# Designing a minibinder for a Bacteroides terminase small subunit

How does a helical protein grip a surface of flexible lysines, small polar side chains and exposed loop backbone? Water already solvates such groups well, so a binder must repay each one for the water it displaces. That is the problem at this site on the terminase small subunit from Bacteroides.

Target sequence: MAKLSVKQENFCNYYLECGNASEAYRRAYSCSNMKDESINRKAVELLNNGNIATRVRELQEEQKKQI

Starting minibinder, 91 residues: SAEKEIEKLIDKRSKEIVKKAKNENEAEDLEMDTAMEIVNMLGKKYVYERAKKKGKGKLSKEELEDKLDALFHKVERKLKKRVKKILKELQ

Predicted complex (target, then binder):
Amino acid sequence: MAKLSVKQENFCNYYLECGNASEAYRRAYSCSNMKDESINRKAVELLNNGNIATRVRELQEEQKKQI
Amino acid sequence: SAEKEIEKLIDKRSKEIVKKAKNENEAEDLEMDTAMEIVNMLGKKYVYERAKKKGKGKLSKEELEDKLDALFHKVERKLKKRVKKILKELQ
């Protein structure tokens, strides 16, 4: 299992809840002096991170088992 | 000046990040959070001081937002670079 930070783990969970990477990023991180474009870019960078992508897939599989 | 204050905080906070972070991912979160804190405290002062030195009048709201966003990324990059340098020196 990748050793994500607390905020990275939160990002993954928020992303599963809302399906929107930028919104997940806003919930996980403080973005008060960032433009929307910069938030979007950071959110995409997190989703393209291999450890993050793997964690999202793991959580999706866990969610399917609980149904 | 705000510029000097920011550079001092970058130096001080990078050392704290190295001590506090348990891994590289946590260090990246701390770098981002710290950059935002520095910009929240000193960002407007820095932006207005630079505008005054360049002889510019008032900044529009959009110009201020652009410059604060740019400063945030600059501070984050400097923090990341300094943290990496400290870790290399500890090797």

Every structure and binding effect here is computed, not measured. Each mutant is built from the best design so far and compared with it, and all mutations are in the binder.

1. What is the net effect on binding of Asp29Ser? Asp29, in the binder's second helix, hydrogen-bonds to target Ser5 and Tyr29 and rests against Lys7. The prediction is a net loss. No reliable pose emerges, but serine probably lacks the reach and charge to replace aspartate.

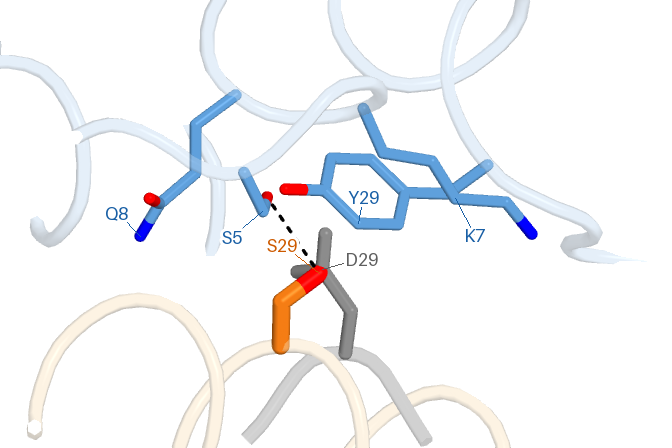
Asp29Ser beside target Ser5, Lys7, Gln8 and Tyr29, with the old side chain gray, the new orange and target residues blue. Each close-up shows one of several predicted models, with close polar atoms joined by dashes; the text follows the consensus of the predictions, so the two can differ.

2. Does His73Asp give better computed affinity? His73, in the binder's third helix, hydrogen-bonds to target Ser38. No, predicted affinity is far poorer, and the binder cannot be confidently placed. Adding an acid near a basic surface is evidently not enough.

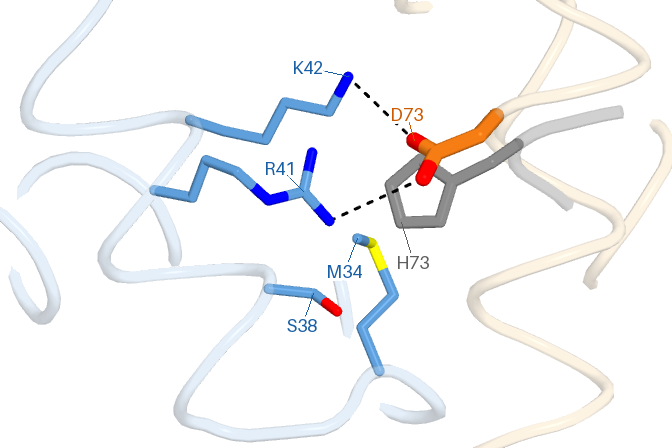
His73Asp with target Met34, Ser38, Arg41 and Lys42.

3. Would you expect Glu65Asn + Asp66Pro to make a stronger or weaker binder? Glu65 grazes target Lys35, while Asp66 forms a salt bridge with it. Weaker, by prediction, with no dependable pose. Both charges disappear and proline may distort the third helix, though these effects cannot be separated.

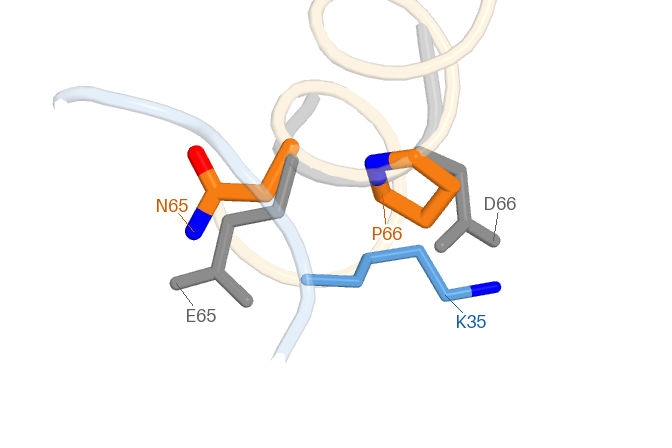
Glu65Asn + Asp66Pro with target Lys35.

4. What does Met32His do to binding? Met32, in the second helix, lies against target Tyr25 and Tyr29. The mutation brings a large predicted gain and is carried forward. Histidine still touches both rings and adds hydrogen bonds to target Tyr25 and the Ser30 backbone, while binder Glu26 meets target Ser5. A polar ring likely suits a patch that offers both aromatic surface and hydrogen-bond partners.

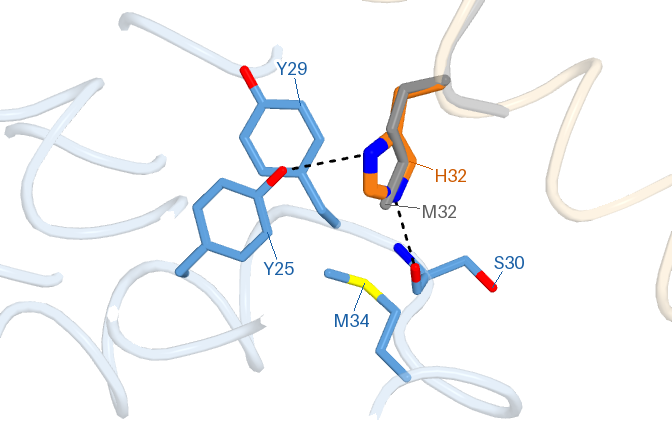
Met32His with target Tyr25, Tyr29, Ser30 and Met34.

5. Does Asn23Tyr + Asp69Glu improve modelled affinity? Asn23, in a binder loop, brushes target Lys3; Asp69 hydrogen-bonds to target Ser38 and the backbone of Asn33 and Lys35. Yes, predicted affinity is better, and both mutations stay. Tyr23 finds no lasting contact. Glu69 gives up the Asn33 bond, keeps the others and reaches target Met34. That reach may explain the gain, although binder Glu26, Asp29 and His32 each lose an interaction.

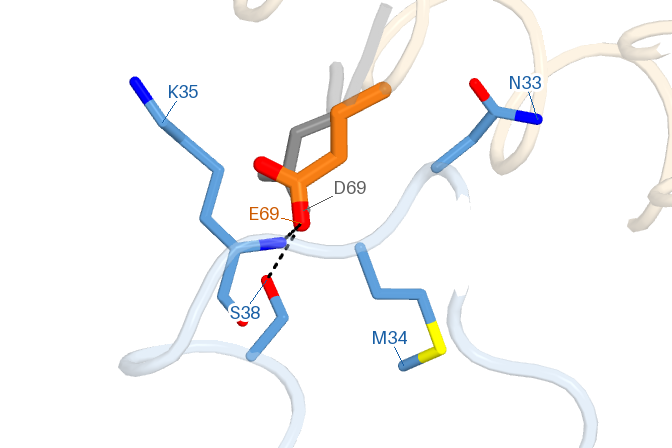
Asp69Glu with target Asn33, Met34, Lys35 and Ser38.

6. Is Met36Glu + Asn40Lys predicted to be stronger or weaker? Met36 lies along the target loop at Ser30, Cys31, Asn33 and Met34, and Asn40 hydrogen-bonds to target Ser32 and Asn33. Stronger, as modelled, so both are kept. Glu36 hydrogen-bonds to target Ser30 and Asn33 and to the backbone from Cys31 through Asn33, while Lys40 retains the Ser32 bond. Carboxylates are good partners for a loop's backbone NH groups, a plausible explanation, though neither mutation is tested alone.

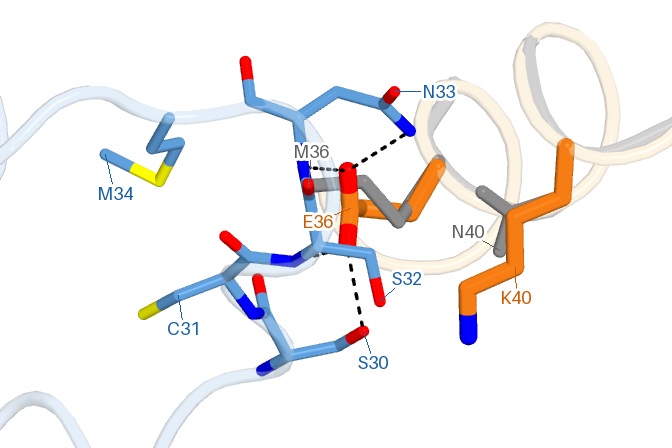
Met36Glu + Asn40Lys with the target loop from Ser30 to Met34.

7. What is the net effect of Asp33Tyr + Val39Asn? Binder Asp33 forms a salt bridge with target Lys7, and Val39 leans on target Asn33. Expect a large loss in binding. The pose is uncertain, but tyrosine cannot supply the negative charge, which may be part of the cost.

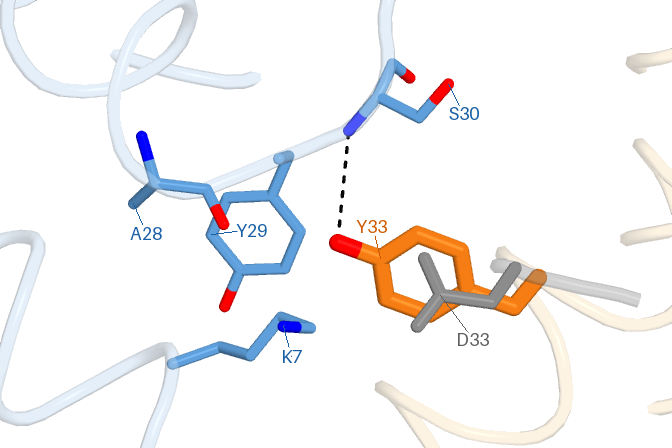
Asp33Tyr with target Lys7, Ala28, Tyr29 and Ser30.

8. Does Glu69Asp alone give better predicted affinity? Glu69 touches target Met34 and hydrogen-bonds to Ser38 and the Lys35 backbone. No, computed affinity is poorer. Aspartate keeps those bonds and regains the backbone link to target Asn33, but leaves Met34, and contacts elsewhere shift both ways. This isolates position 69 and suggests that the extra methylene helps in this setting.

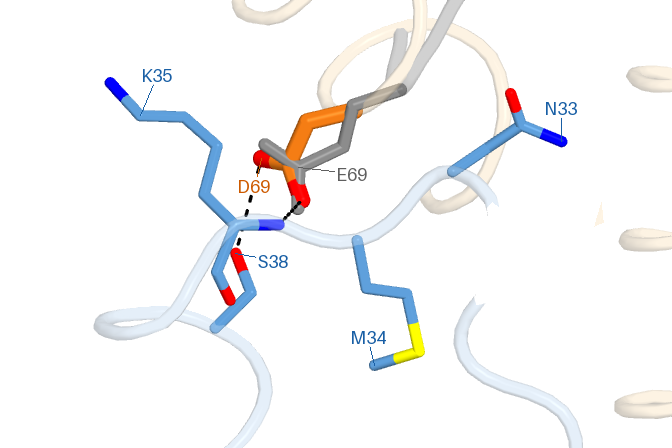
Glu69Asp with target Asn33, Met34, Lys35 and Ser38.

9. Is Tyr23Val + Glu26Asn + Lys40Gln + Phe72Trp predicted to be a stronger or weaker binder? Tyr23 and Glu26 skim target Lys3 and Ser5 respectively, Lys40 hydrogen-bonds to target Ser32, and Phe72 sits against target Met34. Far weaker, by prediction, with no trustworthy pose. Tryptophan might crowd the methionine, but any of these mutations could contribute.

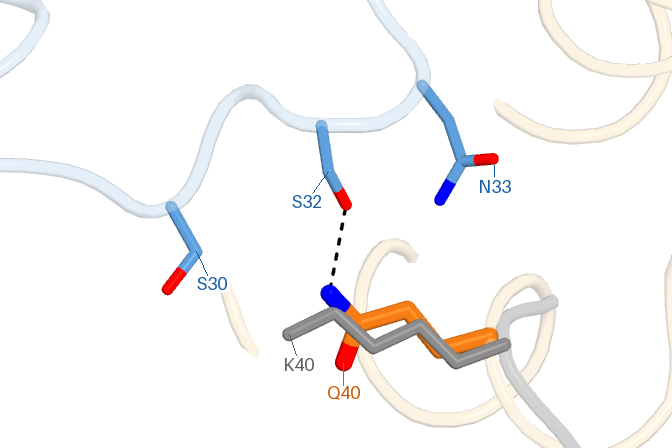
Lys40Gln with target Ser30, Ser32 and Asn33.

10. Where does Glu69Asp + Phe72Tyr leave binding? Both old residues touch target Met34, and Glu69 also holds Lys35 and Ser38. The computed loss is large. Asp69 again leaves Met34, while Tyr72 stays against it. Since Glu69Asp alone costs less, the added hydroxyl seems unwelcome, perhaps because it sheds water without gaining a partner.

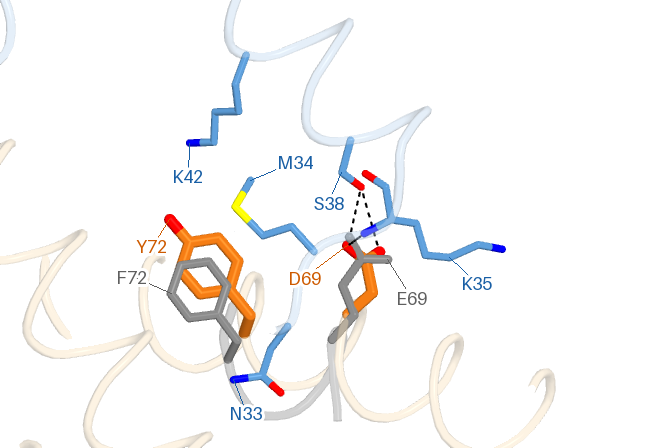
Glu69Asp + Phe72Tyr with target Asn33, Met34, Lys35, Ser38 and Lys42.

11. Is modelled affinity better with Asp29Glu + Lys40Tyr? Asp29 now hydrogen-bonds to target Ser5 and the Lys7 backbone, and Lys40 to target Ser32. No, predicted affinity is far poorer, and no clear pose forms. Glutamate keeps the charge but may overshoot aspartate's partners; the bulky tyrosine could equally be responsible.

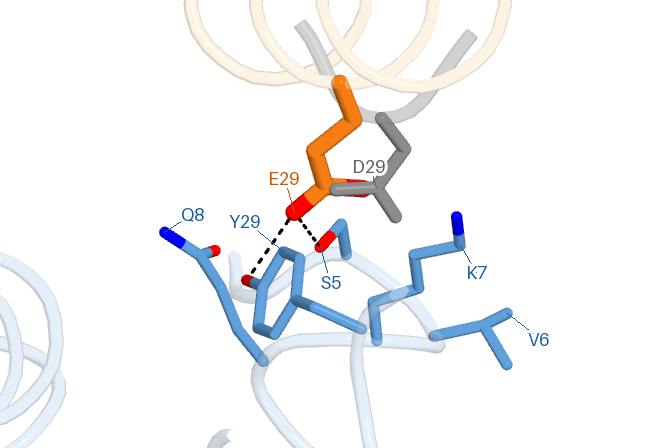
Asp29Glu with target Ser5 through Gln8 and Tyr29.

12. Is Asp33Asn + His73Asn expected to make a stronger or weaker binder? Asp33 pairs with the charge of target Lys7, while His73 now only grazes target Ser38 and Arg41. Much weaker, as computed. The asparagine at binder position 33 merely brushes target Lys7 and Ser30, Asn73 has no stable partner, and binder Glu36 and Lys40 lose loop hydrogen bonds. An amide preserves aspartate's size without its charge, so the missing salt bridge is a likely contributor.

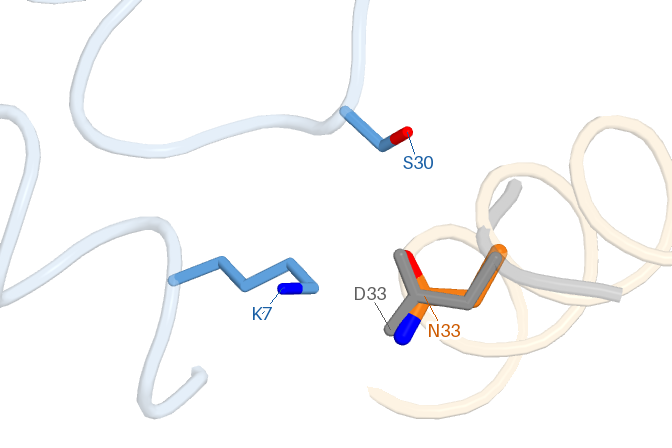
Asp33Asn with target Lys7 and Ser30.

13. What is the net result of Tyr23Ser + Lys40Phe + Glu69Lys + Phe72Glu? Tyr23 skims target Lys3, Lys40 bonds to Ser32, Glu69 holds Lys35 and Ser38, and both Glu69 and Phe72 touch Met34. A large loss is predicted, without a reliable pose. Plausibly, Lys69 repels target Lys35, and Glu72 makes a poor neighbour for methionine.

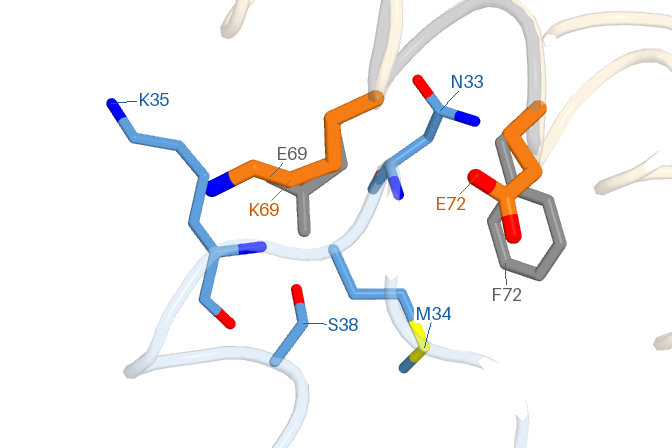
Glu69Lys + Phe72Glu, laid onto the earlier design's pose, with target Asn33, Met34, Lys35 and Ser38.

14. Does Asn25Phe + Val39Lys + Glu69Arg + Phe72Gln raise predicted affinity? Binder Asn25 hydrogen-bonds to target Gln8 and the Lys3 backbone; the others cover target Asn33 through Lys35 and Ser38. No, modelled affinity falls sharply, and the placement is uncertain. Phenylalanine cannot make asparagine's side-chain hydrogen bonds, and the new positive charges probably suit this basic surface badly.

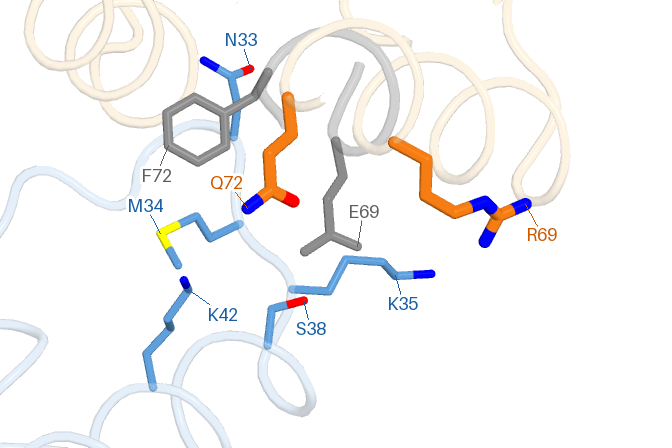
Glu69Arg + Phe72Gln, laid onto the earlier design's pose, with target Asn33, Met34, Lys35, Ser38 and Lys42.

15. Would you expect Asp66Tyr + His73Ser to be stronger or weaker? Asp66 forms a salt bridge with target Lys35, and His73 lightly touches target Ser38 and Arg41. Far weaker, by prediction. Tyr66 lies against the lysine without pairing its charge, Ser73 makes no lasting contact, and hydrogen bonds to target Cys31 and Ser32 disappear. Packing seems a poor substitute for the salt bridge, though losing histidine may matter too.

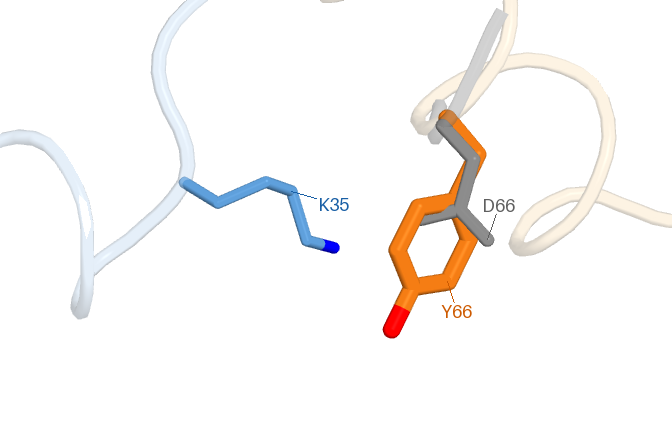
Asp66Tyr with target Lys35.

16. How does binding change with Glu36His + Phe72Gln? Glu36 hydrogen-bonds along the target loop from Ser30 to Asn33, and Phe72 rests on target Met34. The predicted loss is large, and no convincing pose remains. The mutant probably gives up both the polar and the nonpolar hold on this loop.

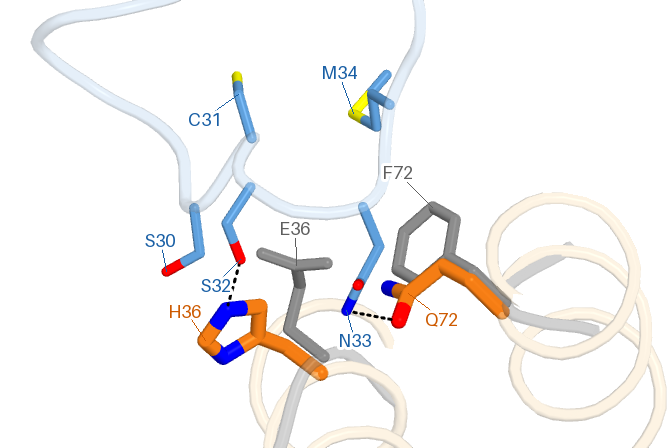
Glu36His + Phe72Gln with target Ser30 through Met34.

17. Does Val39Leu + Glu62Tyr give better computed affinity? Val39 touches target Asn33, and Glu62 forms a salt bridge with target Lys35. No, expected affinity is poorer. Leu39 still meets Asn33, but Tyr62 hardly reaches Lys35, and binder Glu36 loses its bonds to the target backbone at Cys31 and Ser32. The lost charge, or a loop nudged by the larger leucine, could explain it.

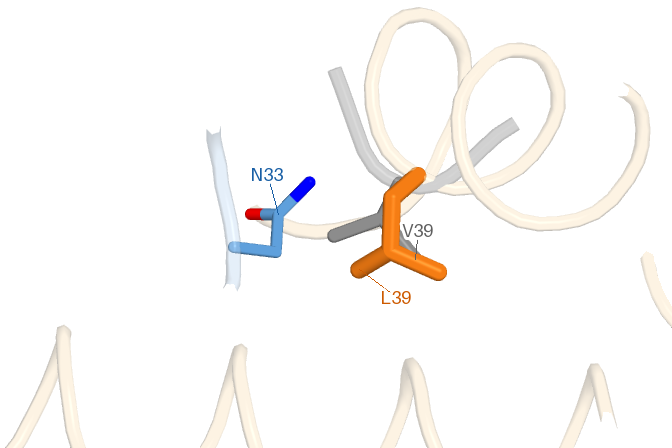
Val39Leu with target Asn33.

18. Is Lys40Asn + Glu62Asp + Glu69Asp + Glu76Tyr expected to be stronger or weaker? Lys40 bonds to target Ser32, Glu62 pairs with Lys35, Glu69 holds Met34, Lys35 and Ser38, and Glu76 currently has no steady partner. Stronger, by prediction, and all are carried forward. Asn40 hydrogen-bonds to target Asn33, Asp69 regains its backbone link there, and neither Asp62 nor Tyr76 makes lasting contact. Elsewhere, binder Tyr23 settles against target Lys3 and Leu4, bonding to the Leu4 backbone. Glu69Asp is unfavorable alone, so its companions apparently offset or alter its effect; the contacts do not reveal which.

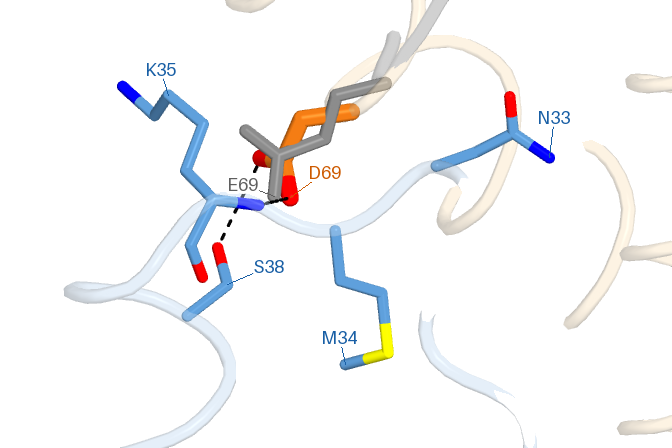
Glu69Asp with target Asn33, Met34, Lys35 and Ser38.

19. What is the net effect of Val39Ser + Asn40Tyr + Asp69Leu + His73Ile? Val39, Asn40 and Asp69 all meet target Asn33, Asp69 also bonds to Lys35 and Ser38, and His73 grazes target Met34, Ser38, Arg41 and Lys42. A large loss is computed, with the pose unresolved. Leucine cannot reproduce the carboxylate's hydrogen bonds, one likely cost among several.

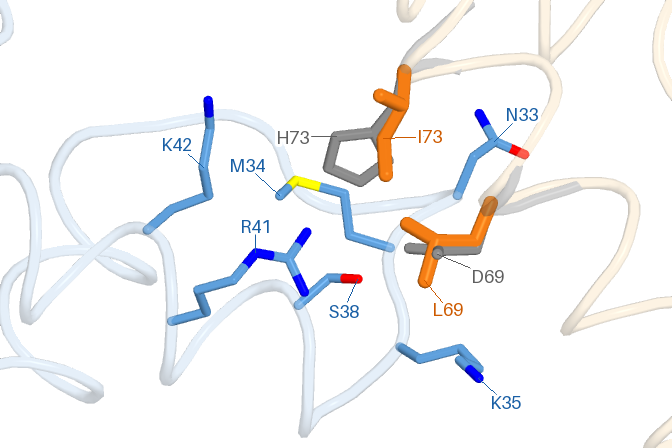
Asp69Leu + His73Ile, laid onto the earlier design's pose, with target Asn33 through Lys35, Ser38, Arg41 and Lys42.

The best design overall is mutant 18, which differs from the start by Asn23Tyr + Met32His + Met36Glu + Glu62Asp + Glu76Tyr. Its interface is confidently modelled, and it is predicted to bind far better than the starting design.

Final sequence: SAEKEIEKLIDKRSKEIVKKAKYENEAEDLEHDTAEEIVNMLGKKYVYERAKKKGKGKLSKDELEDKLDALFHKVYRKLKKRVKKILKELQ

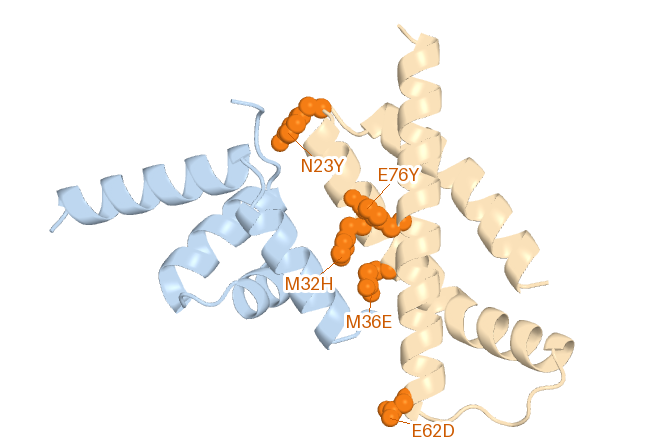
The final complex, with the target pale blue, the binder pale orange and side chains that differ from the start as orange spheres.

So what does this target want? On the binder's second helix, the predictions favor precisely placed polar groups: Asn25 for target Lys3 and Gln8, Asp29 for target Ser5 and the Lys7 backbone, and Asp33 for the charge of Lys7. His32, the only substitution to bring a gain when made alone, sets a polar ring beside target Tyr29 and Ser30. Glu36 offers a carboxylate to the target loop, with compact Val39 and Asn40 alongside. Just before this helix, Tyr23 can lie along target Lys3 to Ser5.

On the third helix, the predictions favor Asp66 opposite target Lys35, a nonpolar Phe72 against target Met34, and an acid at position 69, whose preferred length may depend on the other mutations. His73 is worth keeping despite its light contacts, since every mutant replacing it fares far worse. The predictions argue against removing the acids at binder positions 29, 33, 36, 66 and 69, putting proline in the third helix, or making position 40 aromatic or position 72 larger or more polar, although most of these warnings rest on mutations made together.